Interviewer: The target is a plasmid-related protein, or possibly one domain of it: MTMEDTLLQRFGPLLSIAQLASVLHRSPDGLRISLRATNEWSQRINKARLKIGRRVYFRTSQIAKALSDESLY

The starting binder is a nanobody, numbered sequentially rather than by an antibody scheme: DVQLVESGGGLVQPGGSLRLSCAASGFTSNIVSMGWFRQAPGKEREFIGSIIEFIDVAFYAVSEKGRFTISRDNSKNTLYLQMNSLRPEDTAVYYCAAQGTDPGDSLKNYWGQGTLVTVSS

Where do they meet?

Designer: The binder's CDR loops cover the target loop from G12 to S16 and nearby strand residues, including I52, R55 and Y57. Its framework meets target helix residues L8 and Q9. All structures and outcomes here are computed, and none is confirmed by experiment.

Interviewer: What do Q99F and T101Q in CDR3 do?

Designer: They are predicted to impair binding severely. Binder Q99 hydrogen-bonds to the backbone of target F11 and L14, while T101 rests against target Y57. The mutant has no reliable placement. Phenylalanine cannot make glutamine's side-chain hydrogen bonds, though either substitution could be responsible.

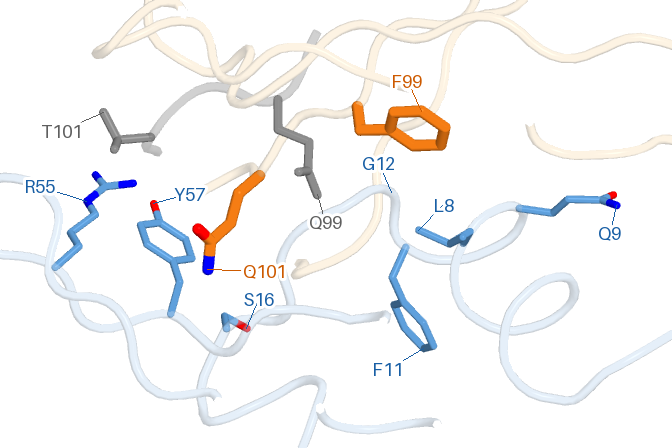
Q99F and T101Q near target F11, G12 and Y57, with old side chains gray, new ones orange and target residues blue. Only one of the repeated predictions is pictured each time, with dashes for its possible hydrogen bonds; the discussion ignores those that don't recur across predictions.

Interviewer: And D102E, also in CDR3?

Designer: This is predicted to improve binding, and it becomes the baseline. Aspartate only grazes target R55, whereas glutamate makes a backbone hydrogen bond with it. Binder D105 also gains packing against R55, and binder I52 against target P13. The charge is unchanged, so the longer side chain may let the loop settle differently.

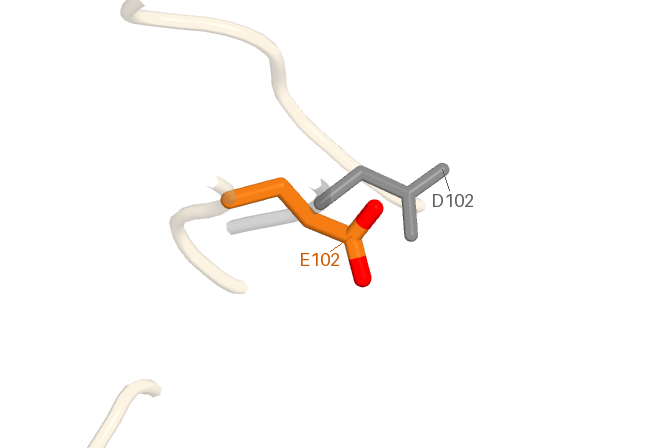
D102E, with no target residue near enough to be drawn.

Interviewer: What about I55A in CDR2 with Q99L?

Designer: The pair is predicted to impair binding greatly. In this baseline, binder I55 just brushes target R59, while Q99 bonds to the target backbone. Leucine is close to glutamine in size but lacks its amide, a plausible reason that no dependable pose emerges. The alanine may contribute too.

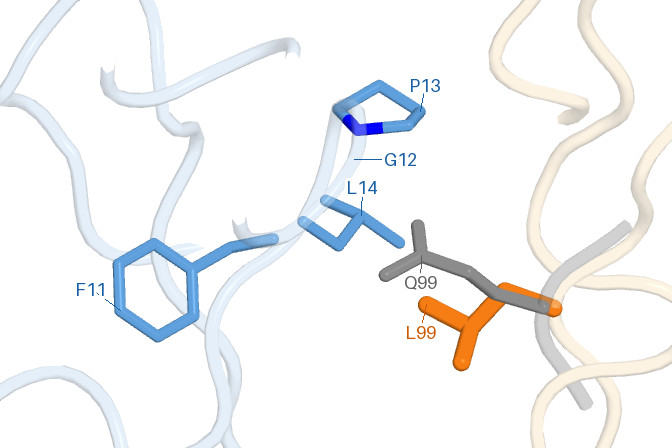
Q99L laid onto the earlier pose, beside target F11, G12, P13 and L14.

Interviewer: How do D56G in CDR2 and P103S in CDR3 fare?

Designer: Together they are predicted to improve binding, and both join the baseline. Binder position 56 has no consistent target contact before or after, and 103 stays at the fringe of target R55. Binder I55 now packs against target R59. Added loop flexibility might allow that, but neither substitution can be credited alone.

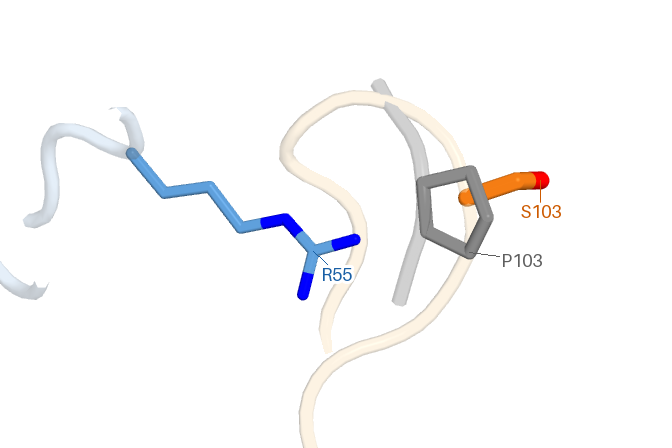
P103S beside target R55.

Interviewer: What happens with S33Y in CDR1 and L107R in CDR3?

Designer: They are predicted to impair binding sharply, leaving no trustworthy pose. Binder S33 lightly touches target P13, and L107 nestles against target L14, L15 and Y57. Tyrosine may crowd the proline, while arginine would bring charge into a largely nonpolar patch.

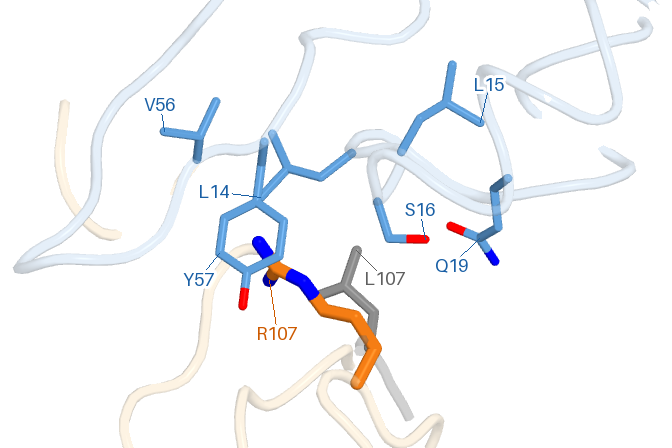
L107R laid onto the earlier pose, near target L14, L15 and Y57.

Interviewer: And E102D with L107K?

Designer: This mutant is predicted to impair binding heavily, and its position on the target is uncertain. It undoes the substitution that brought the backbone bond with target R55 and puts a charge where leucine meets target L14, L15 and Y57. Both could hurt.

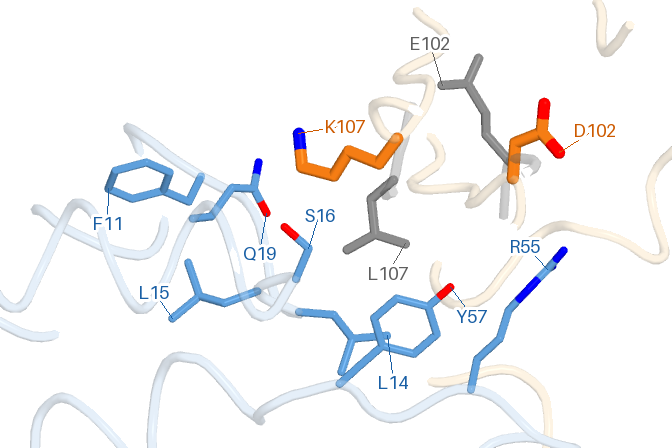
L107K and E102D laid onto the earlier pose, with target L14, L15, R55 and Y57.

Interviewer: What do G104K and D105T do in CDR3?

Designer: They are predicted to impair binding by a wide margin. Binder G104 has a backbone hydrogen bond with target R55, which lysine loses. Binder D105, initially salt-bridged to target R32 and R55, makes only glancing contacts in this baseline, and threonine gains a backbone bond with target S16. However, packing against target L8, Q9 and P13 is lost elsewhere. Glycine may permit a loop shape that lysine resists.

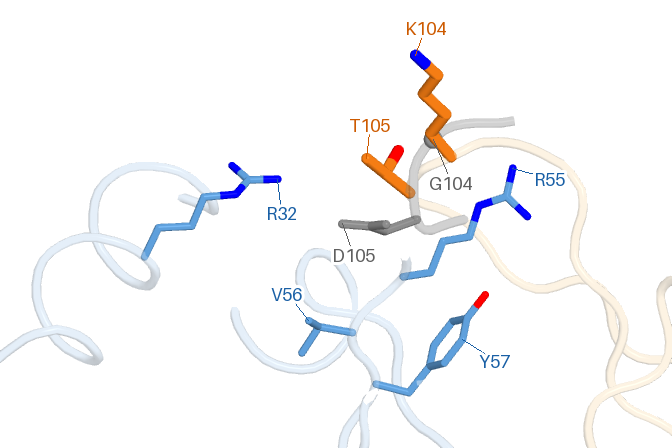
D105T and G104K near target R32, R55, V56 and Y57.

Interviewer: How about F54Y in CDR2 with L107V?

Designer: Although chemically modest, these are predicted to impair binding severely, with no convincing pose. Binder F54 lies against target I52, where tyrosine would add a hydroxyl. Valine stays nonpolar but may be too short to match leucine's reach to target L14, L15 and Y57. Their effects cannot be separated.

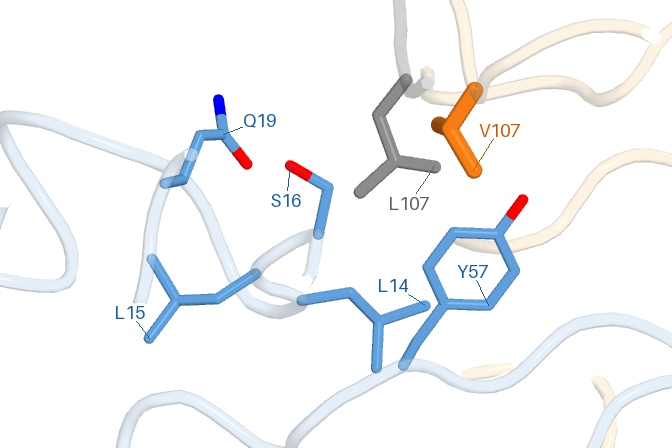
L107V laid onto the earlier pose, beside target L14, L15 and Y57.

Interviewer: And L107W alone?

Designer: That single substitution is predicted to impair binding greatly. Leucine fits against target L14, L15 and Y57, but with tryptophan the binder cannot be placed reliably. This suggests that size and shape matter here as well as hydrophobicity.

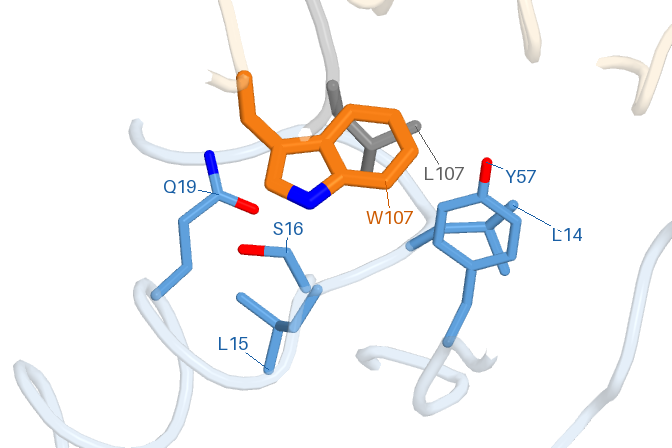
L107W near target L14, L15, S16 and Y57.

Interviewer: What comes of S50Y and I55Q, both in CDR2?

Designer: They are predicted to impair binding strongly. Tyrosine keeps serine's contact with target P13 and adds a hydrogen bond to target S61. Glutamine gives up isoleucine's packing on target R59 and merely skims target L50. Binder F37 moves from target Q9 to L8, binder I52 moves from target P13 to R59, and binder F59 loses target L8. The new bond apparently cannot offset this rearrangement.

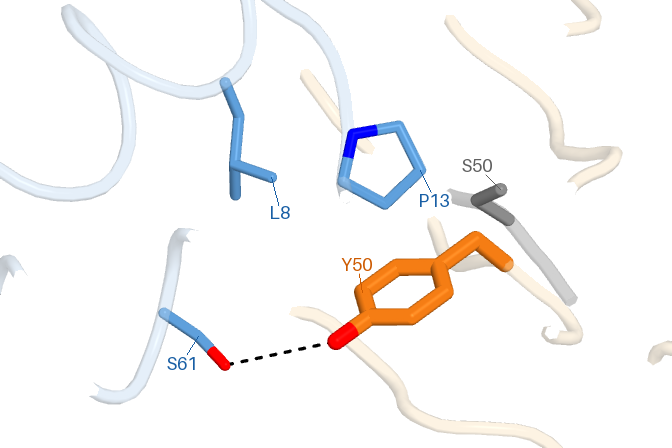
S50Y with target L8, P13 and S61.

Interviewer: And Q99R with E102D?

Designer: This combination is predicted to impair binding severely, and no credible pose results. Arginine can donate hydrogen bonds, but may be too long for glutamine's place against target F11 through L14. Reverting binder E102 also risks the bond with target R55.

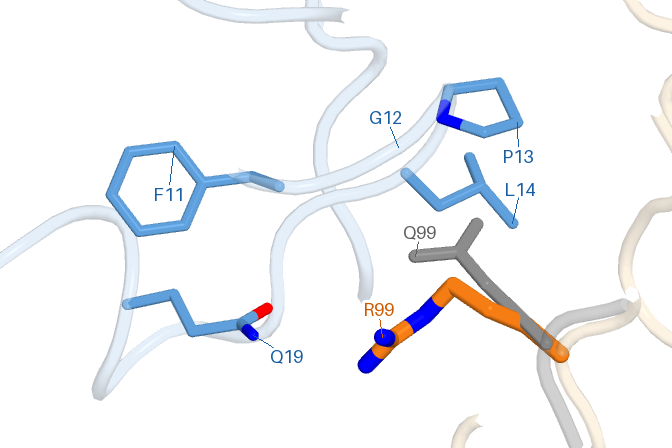
Q99R laid onto the earlier pose, near target F11, G12, P13 and L14.

Interviewer: What about S103P and D105N in CDR3?

Designer: These are predicted to improve binding, and the baseline takes both. The restored proline, like serine, hardly meets target R55. Asparagine packs against R55, where aspartate has only faint contact with it and with target S16, V56 and Y57. A negative charge therefore seems unnecessary at binder position 105, though proline's stiffness may share the credit.

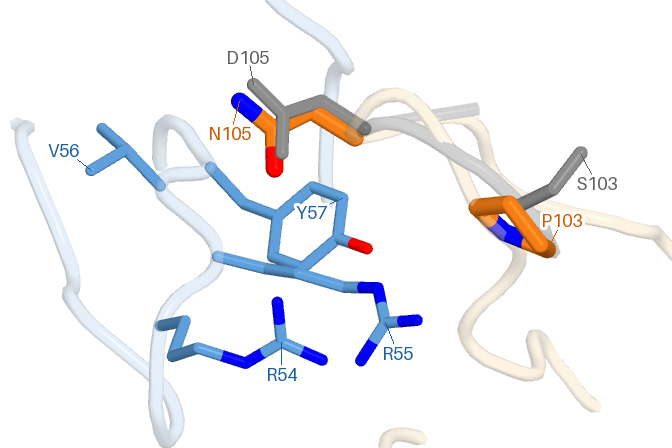
D105N and S103P beside target R54, R55, V56 and Y57.

Interviewer: How do V32I in CDR1 and I55T fare?

Designer: They are predicted to impair binding greatly. Isoleucine keeps valine's contacts with target L14 and I52 and adds Y57, while threonine loses the packing on target R59. The pose shifts: the framework picks up target P13 and M1, but earlier contacts with target L8, Q9 and P13 break. Extra bulk at 32 or lost support at 55 could move the binder.

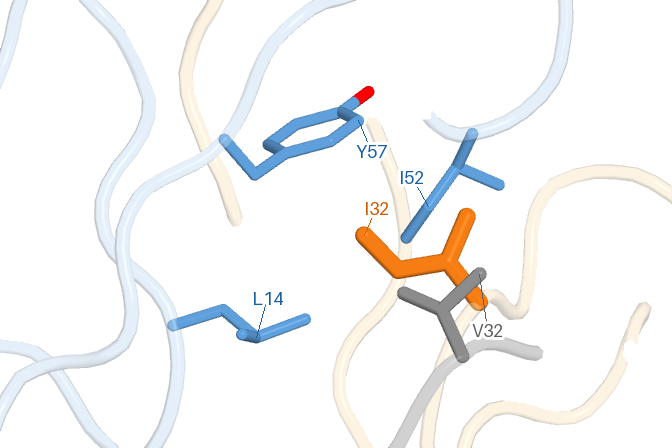
V32I with target L14, I52 and Y57.

Interviewer: And S33M with L107F?

Designer: The mutant is predicted to impair binding sharply and has no well-defined pose. Methionine enlarges a serine at the edge of target P13, and phenylalanine puts a rigid ring where leucine meets target L14, L15, S16 and Y57. Crowding at either spot is plausible.

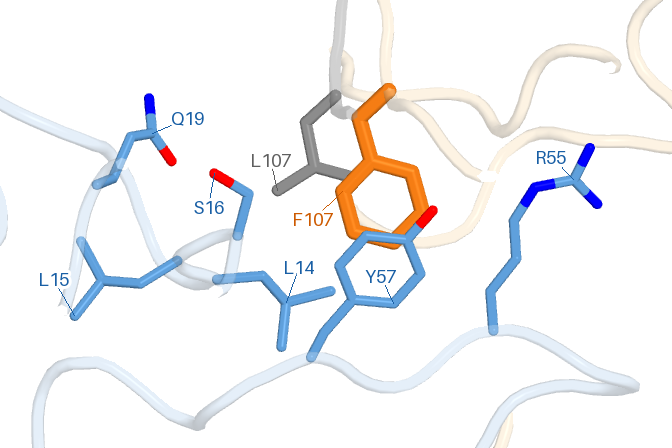
L107F laid onto the earlier pose, near target L14, L15, S16 and Y57.

Interviewer: What do S50K and Q99Y do?

Designer: They are predicted to impair binding heavily. In the baseline, both binder positions touch target P13, and Q99 bonds to the neighboring backbone. The mutant adopts a different pose, with lysine bonding to the backbone of target L67, D69 and S71, and tyrosine against target W41, L72 and Y73. These contacts probably reflect displacement from the original site.

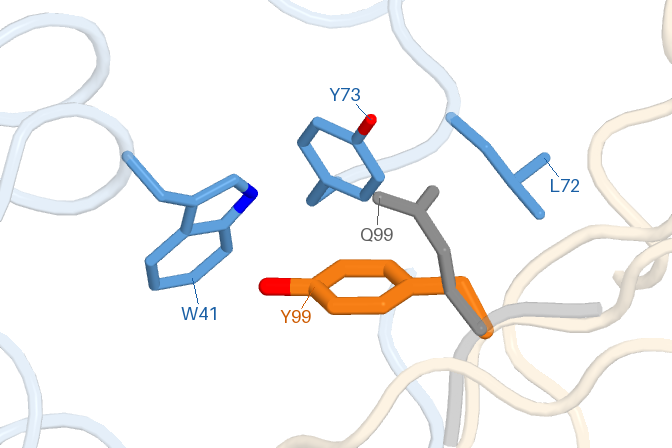
Q99Y with the old binder laid onto the new pose, beside target W41, L72 and Y73.

Interviewer: And S33R alone?

Designer: It is predicted to impair binding severely. Serine scarcely reaches target P13, yet arginine leaves the binder without a reliable placement. That faint contact does not explain the loss, but there may be no room for a long, charged side chain.

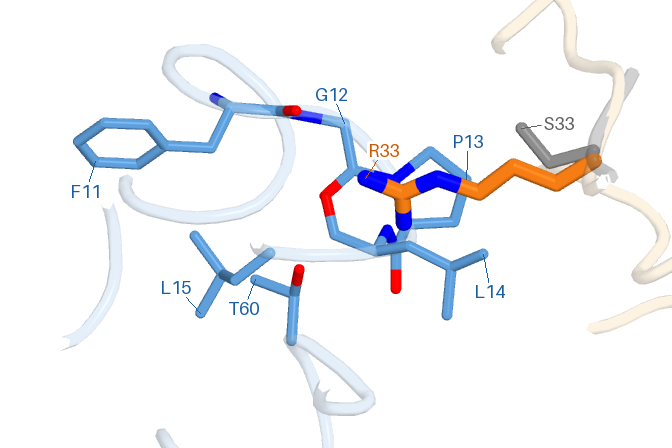
S33R laid onto the earlier pose, near target G12, P13 and L14.

Interviewer: Which design comes out best overall?

Designer: The one carrying D56G, D102E and D105N, which together are predicted to improve binding greatly over the start: DVQLVESGGGLVQPGGSLRLSCAASGFTSNIVSMGWFRQAPGKEREFIGSIIEFIGVAFYAVSEKGRFTISRDNSKNTLYLQMNSLRPEDTAVYYCAAQGTEPGNSLKNYWGQGTLVTVSS

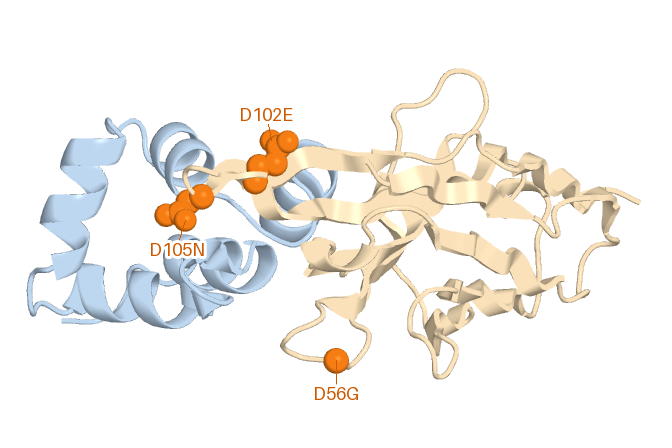
The final complex, with the target pale blue, the binder pale orange and the D56G, D102E and D105N substitutions as orange spheres.

Interviewer: So what does this target want from a binder?

Designer: The predictions favor glutamine at binder position 99, bonding to the backbone of target F11 and L14, and leucine at 107, fitted against target L14, L15, S16 and Y57. Around target R55, they favor binder E102 and, in combination, P103 and N105, with G104 retained. Nonpolar binder residues V32, F37, F47, I52, F54, I55 and F59 supply the surrounding packing, while V62 and S63 hydrogen-bond with target D5.

They disfavor tryptophan at binder position 107 and arginine at 33, each on its own. Every other mutant altering 33, 50, 55, 99 or 107 also fares far worse, though paired substitutions leave the blame uncertain. Above all, they favor preserving the fit around target P13 and L14 over gaining new contacts that disturb it.